Engineer: The target is an antibiotic biosynthesis monooxygenase from Acidisoma. The site spans helices, a neighbouring strand and nearby loops, and the binder is a nanobody, numbered sequentially rather than by an antibody scheme.

Target sequence: MIHVVAILTAKIGHRAALLAALNAVIDDVRAEPGCIEYQPVIDLAHSSVKFGADTLVVIEKWQDQAALDAHNQGDALKTFLEAAKHVLAQADVHLMQAPG

Starting nanobody: QVQLVETGGGLVQPGGSLRLSCAASGFIFHLYNMGWARQVPGKGLEWVSYINLFSDTEYQSSVKGRFTISRDNAKSTVYLQMNSLKPEDTAVYYCARVRVREIEDGVRVNIKYWGQGTQVTVSS

Modelled complex:
Amino acid sequence: MIHVVAILTAKIGHRAALLAALNAVIDDVRAEPGCIEYQPVIDLAHSSVKFGADTLVVIEKWQDQAALDAHNQGDALKTFLEAAKHVLAQADVHLMQAPG
Amino acid sequence: QVQLVETGGGLVQPGGSLRLSCAASGFIFHLYNMGWARQVPGKGLEWVSYINLFSDTEYQSSVKGRFTISRDNAKSTVYLQMNSLKPEDTAVYYCARVRVREIEDGVRVNIKYWGQGTQVTVSS
């Protein structure tokens, strides 16, 4: 089980367009072999601690490294990146595991 | 762990050319903005060029038109082609993983990780 926190930073004012690009492929990603969870999230309304208005976070669970590697080289991600080309500034991807 | 290994430095005469290479590992390379920075003697570390995850490029004004950054995502490699080299280009060059942030008057380039560097010396 590999847990992933993907922090996607949109260009200023473009988070809605970034989310739309992700939603266009989200069912394809969730159907990929070994995808257990793939959920975009944003700051909770009225939270005092925030990632910010241009940040989209994806909470993911993948069965194993082979599933995650296939996703990172897969067609759904490529389609997302092409659609996000003018609205995504950078990604920070954190690979995590249960502590024990 | 993030590893960045630079190669291709050396001694070259003014007007000459060098091609730097950077082998990257320990992260999902094609999702990250990459760049080159340099340490000129007596100065701090300064960015030279960056290439974003979509292969769009930017250059410091002093190298624009002479240097070309590129990436090969299949090989997890970043390149810097340096042409028309000048003595002021003498520095240790570092491959870097960078973040680029829009600010009111342009962009700010933050260098997050860098390698051991490769020496470029431009002299007669």

Analyst: The structures and all effects on binding are a prediction model's estimates, presumably reasonable but not measured. At the start, the nanobody's CDR1 meets target N72, L81 and the strand from A89 to V93. CDR2 rests F54 against target L81, K85 and L88, while CDR3 reaches target Q90 and D92.

Engineer: In round one, do the nanobody substitutions Y32F and F54W improve binding?

Analyst: No, they make predicted binding far worse. Y32 hydrogen-bonds to the backbone of target V93, and F54 lies against target L81, K85 and L88. The variant cannot be placed reliably, so the missing hydroxyl and the bulkier ring both remain suspects. The starting design stays the current lead.

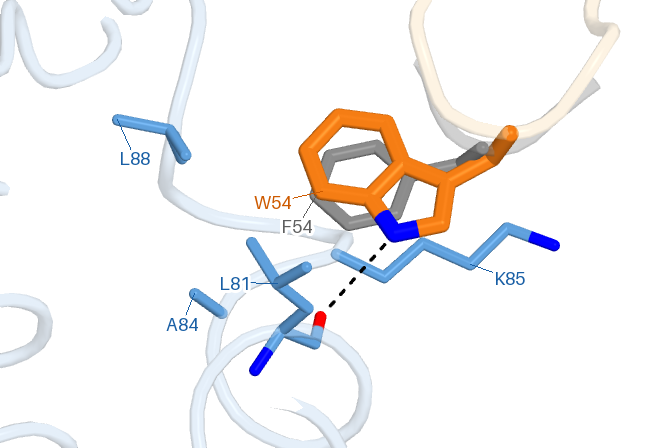
F54W beside target L81, A84, K85 and L88, with the old side chain gray, the new one orange and target residues blue. Only one of the repeated predictions is pictured each time, with dashes for its possible hydrogen bonds; the text follows the consensus of the predictions, so the two can differ.

Engineer: Relative to the current lead, is the variant with I28V and R99T a tighter or a looser binder?

Analyst: Neither; predicted affinity is about the same, so the lead stands. Valine keeps target N72 but loses V93. Threonine still touches target Q90, though the salt bridge to target D92 goes, as does binder N33's hydrogen bond to Q90. That salt bridge appears dispensable here.

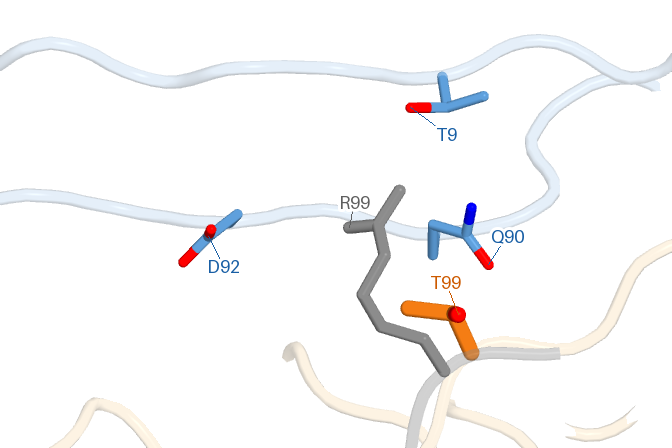
R99T with target T9, Q90 and D92.

Engineer: Does R99G bring about stronger binding than the current lead's?

Analyst: No, modelled binding weakens. The same salt bridge and hydrogen bond disappear, but glycine also only grazes target Q90. New contacts from binder E102 to target K11 and I12 do not compensate. Position 99 may need a side chain to cover Q90 or steady the loop.

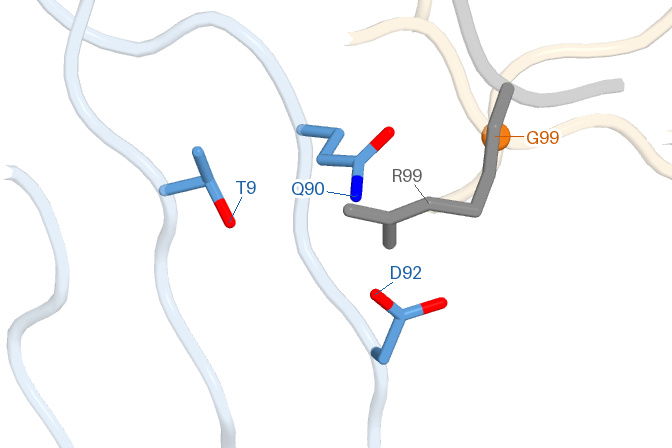
R99G with target T9, Q90 and D92.

Engineer: Do H30F and V100L improve binding to the target?

Analyst: Yes, predicted binding improves, and this becomes the current lead. Histidine's hydrogen bond to the backbone of target N72 goes, but phenylalanine still lies against N72 and reaches L77 and L81, plausibly burying their nonpolar surfaces. L100 keeps valine's backbone bond to target Q90. Elsewhere, binder E102 gains a bond to the backbone of target I12, while binder I28 eases off target N72 and binder N33 loses its bond to Q90. Neither substitution can take sole credit.

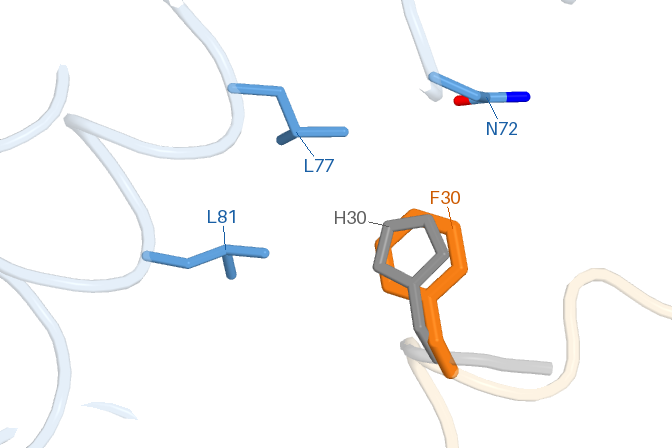
H30F with target N72, L77 and L81.

Engineer: With I28T and F30E, is the nanobody tighter or looser than this new lead?

Analyst: Far looser, by prediction, with no dependable bound arrangement. I28 only brushes target N72 and V93 in the lead, whereas F30 covers target L77 and L81. A carboxylate against those leucines is probably costly, although the threonine may contribute.

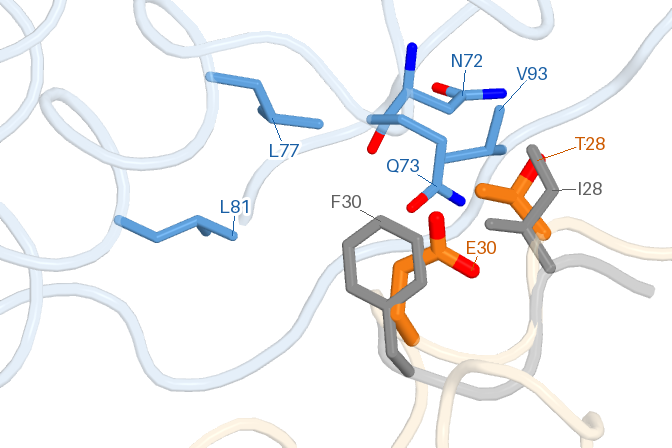
F30E and I28T with target N72, Q73, L77, L81 and V93.

Engineer: Do I28Y and F30S bring about stronger binding?

Analyst: No, computed binding weakens. Tyrosine reaches much further than isoleucine, hydrogen-bonding to target Q65 and D69 and touching L68, N72 and L95. Serine, however, keeps none of F30's contacts. Losing the ring at 30 may outweigh whatever the tyrosine adds.

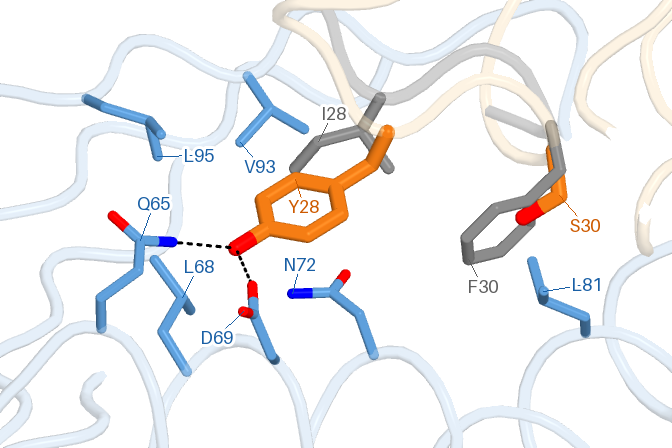
I28Y and F30S with target Q65, L68, D69, N72, L81, V93 and L95.

Engineer: Does pairing F54V with E102D improve binding?

Analyst: No, it makes predicted binding much worse. In the lead, F54 sits on target L81, K85 and L88, and E102 meets target K11 and I12. Both replacements are shorter and might fall short of these partners, but there is no trustworthy complex to confirm that.

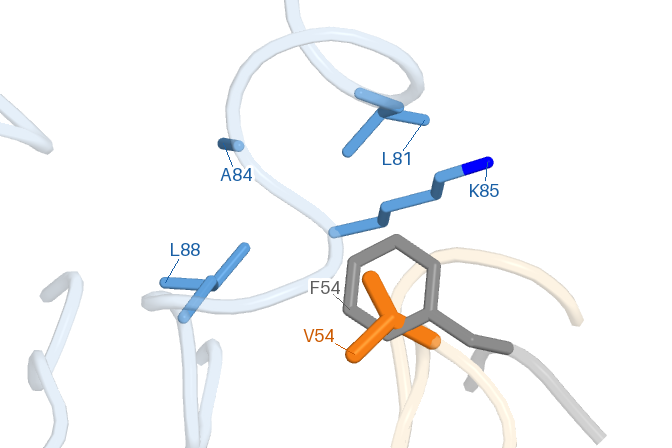
F54V with target L81, A84, K85 and L88.

Engineer: Is the variant with L31G and E102R a tighter or a looser binder?

Analyst: Much looser in the model, and its placement is uncertain. Glycine removes the side chain that touches target L81, while arginine puts a positive charge near target K11, where glutamate offers a negative one. Either could be responsible.

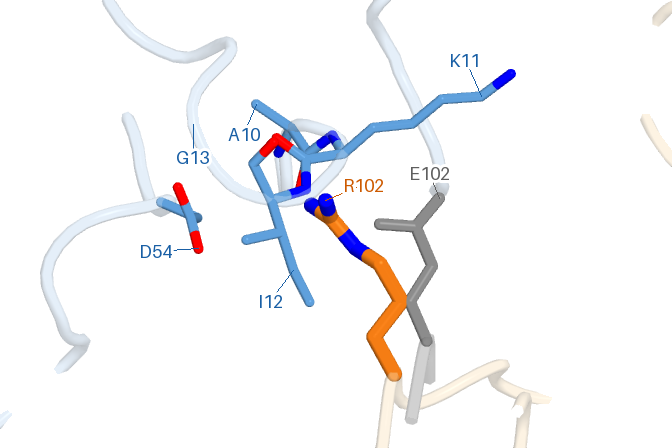
E102R, with the variant laid onto the earlier design's pose, near target A10, K11, I12, G13 and D54.

Engineer: Does E102F bring about stronger binding than the current lead's?

Analyst: Yes, stronger binding is predicted, and F102 is carried forward. Glutamate's contact and backbone hydrogen bond with target I12 are lost, and the ring lies against target K11 and A89. Lysine has a long hydrocarbon stem, so covering it and the alanine methyl may be worth more than an exposed polar bond.

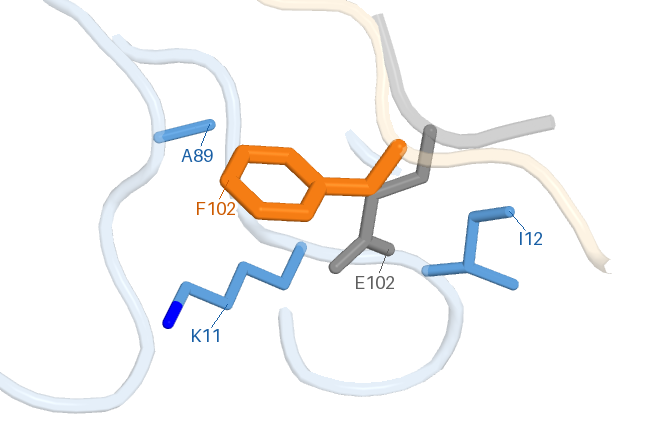
E102F with target K11, I12 and A89.

Engineer: Do L31M and N33I improve binding?

Analyst: No, they make modelled binding worse. Methionine settles against target L81 and V93, which leucine only skims in this lead. Isoleucine touches target Q90 but cannot keep asparagine's hydrogen bond to the backbone of target A89, and binder F102 slips off target K11. The lost bond is a plausible cause, though it is not isolated.

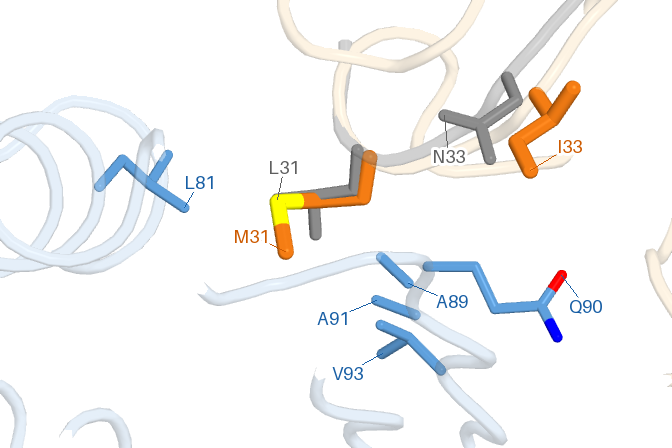
L31M and N33I with target L81, A89, Q90, A91 and V93.

Engineer: Relative to the current lead, do R99Y and F102Y give a tighter or a looser binder?

Analyst: Tighter, by prediction, and both join the lead. Y99 keeps target Q90 and lies against target D92, replacing the salt bridge with a hydrogen bond. D92 also gains a salt bridge from binder R97 and a hydrogen bond from binder Y32. Y102 touches target K11 and A89 as phenylalanine does. The richer network around D92 may help, but the two substitutions' shares are unresolved.

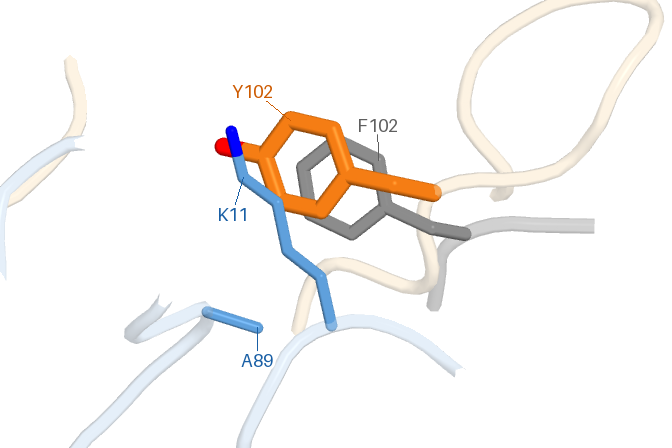
F102Y with target K11 and A89.

Engineer: Does Y99T bring about stronger binding?

Analyst: No; expected binding roughly matches the lead, which keeps Y99. Threonine gives up both interactions with target D92 but stays against Q90. This again suggests that covering Q90 matters more at this position than bonding to D92, which has other partners.

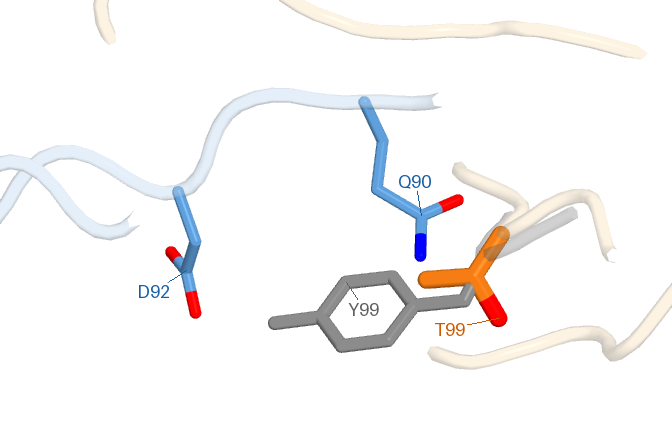
Y99T with target Q90 and D92.

Engineer: Do I28V and F54R improve binding to the target?

Analyst: No, predicted binding is far worse, and no convincing complex emerges. I28 touches target N72 in the lead, and valine there is tolerated in round two. Suspicion therefore leans toward arginine, which replaces the ring against target L81 and L88 with a charge that target K85 could repel.

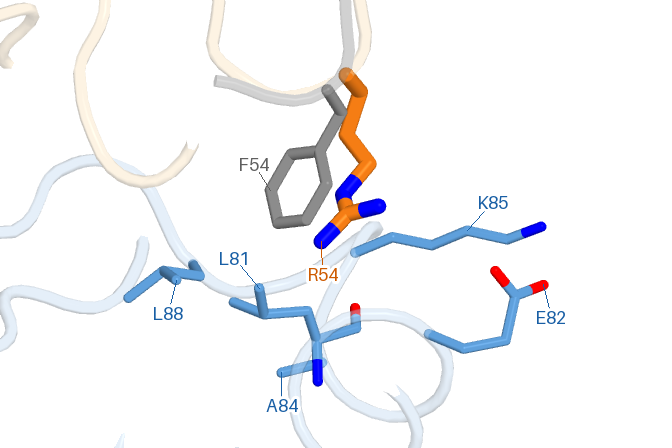
F54R with target L81, E82, A84, K85 and L88.

Engineer: Is the Y102Q variant tighter or looser than the current lead?

Analyst: Looser, according to the model. Glutamine keeps target K11 but leaves A89 for I12, hydrogen-bonding to its backbone much as glutamate does. That bond seems a poor exchange for a ring across K11 and A89, even without a charge.

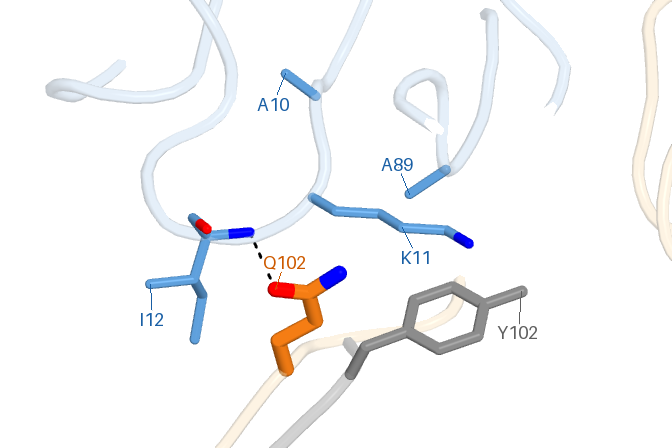
Y102Q, with the old binder laid onto the new pose, near target A10, K11, I12 and A89.

Engineer: Do Y99T and Y102E together bring about stronger binding?

Analyst: No, predicted binding weakens. Threonine again keeps target Q90 and loses D92, while glutamate trades target K11 and A89 for contact and a backbone bond with I12. Since Y99T alone is about neutral, the loss probably comes from Y102E.

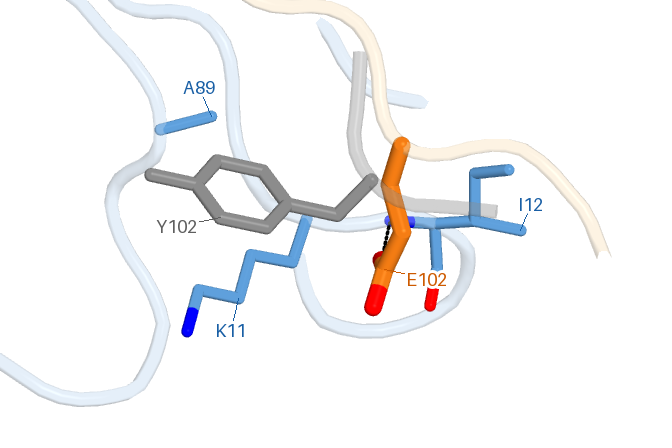
Y102E with target K11, I12 and A89.

Engineer: Does combining I28T with Y102V improve binding?

Analyst: No, it makes computed binding far worse. Isoleucine rests on target N72, whereas threonine scarcely reaches N72 or V93. Valine loses target K11 and A89 and only brushes I12. Smaller side chains seem to loosen two parts of the interface at once, in unknown proportions.

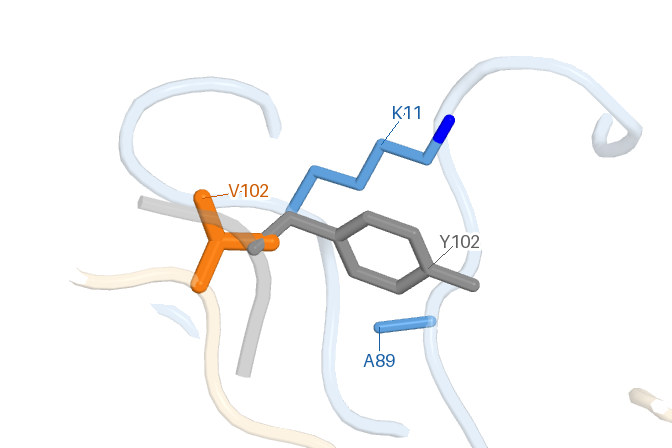
Y102V with target K11 and A89.

Engineer: Does L53W give a tighter or a looser binder?

Analyst: A looser one, by prediction. Leucine hardly meets target L81, L88 and A89, while tryptophan presses against L81, A84, K85 and L88 and hydrogen-bonds to L88's backbone. But binder F54 loses target L81 and L88, so the larger ring appears to displace a neighbour better suited to that patch.

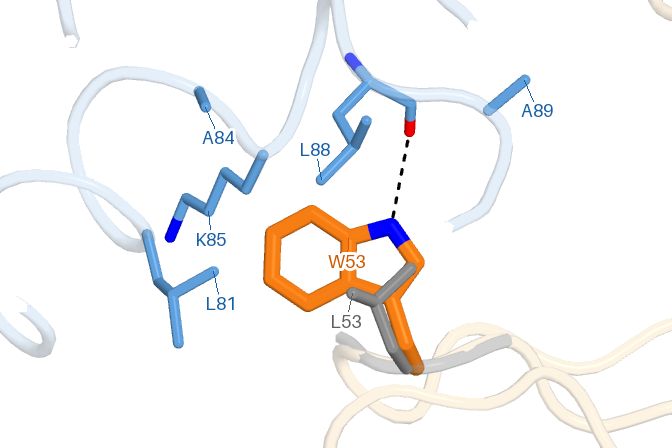
L53W with target L81, A84, K85, L88 and A89.

Engineer: Does N33F bring about stronger binding than the current lead's?

Analyst: No, modelled binding weakens sharply, leaving no reliable structure to inspect. Phenylalanine cannot make asparagine's hydrogen bond to the backbone of target A89 and may crowd the strand. Together with the N33I variant, this suggests a need for a small polar side chain.

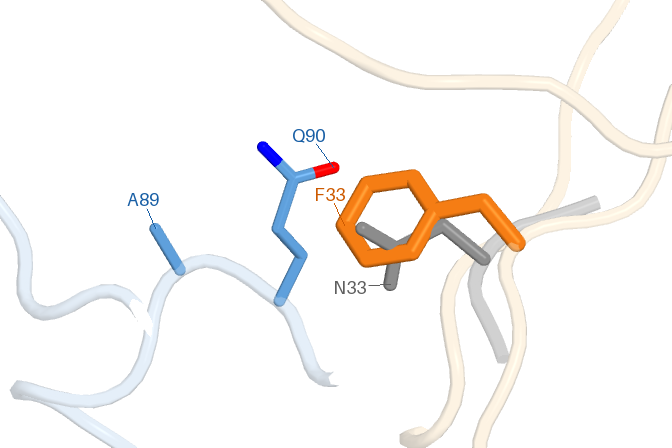
N33F with target A89 and Q90.

Engineer: Does Y32F alone improve binding?

Analyst: No, it makes predicted binding worse. The ring lies against target D92 and V93, but the hydrogen bonds to D92 and the V93 backbone vanish. Only the hydroxyl is removed, so those bonds probably account for the difference.

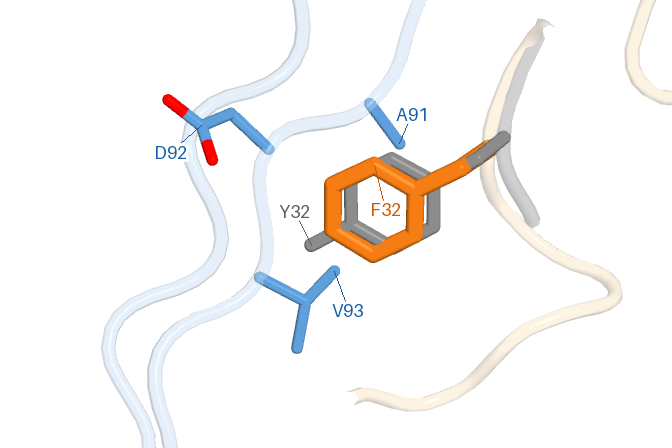
Y32F with target A91, D92 and V93.

Engineer: Which design ranks best overall?

Analyst: The lead from round eleven, which differs from the start by H30F, R99Y, V100L and E102Y. It is predicted to bind far better than the start, with a confidently modelled interface.

Final nanobody: QVQLVETGGGLVQPGGSLRLSCAASGFIFFLYNMGWARQVPGKGLEWVSYINLFSDTEYQSSVKGRFTISRDNAKSTVYLQMNSLKPEDTAVYYCARVYLRYIEDGVRVNIKYWGQGTQVTVSS

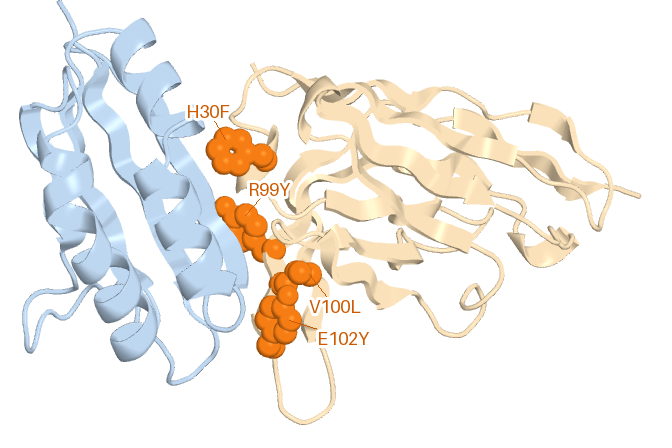
The whole final complex, with the target pale blue, the binder pale orange and side chains that differ from the start as orange spheres.

Engineer: What does this target want from a binder?

Analyst: The predictions favor aromatic rings on its nonpolar patches and well-placed hydrogen bonds along its strand. Binder F30 and F54 cover the surface around target L77, L81 and L88, with binder L31 alongside. At binder 102, phenylalanine or tyrosine across target K11 and A89 is preferred to a polar side chain bonding to target I12.

Along the strand, they favor keeping binder Y32's hydroxyl for target D92 and V93, and binder N33's amide for target A89. Binder R97 pairs with target D92, and binder L100 bonds through its backbone to target Q90. Binder 99 is more forgiving, accepting arginine, threonine or tyrosine, all of which cover Q90.

They disfavor glycine at 99, tryptophan at 53 and nonpolar replacements at 32 or 33. Small or charged residues at 30 and 54 also fare poorly, though that evidence comes from paired substitutions. An added contact is a doubtful gain whenever it costs one of the rings or strand hydrogen bonds that appear to carry the interface.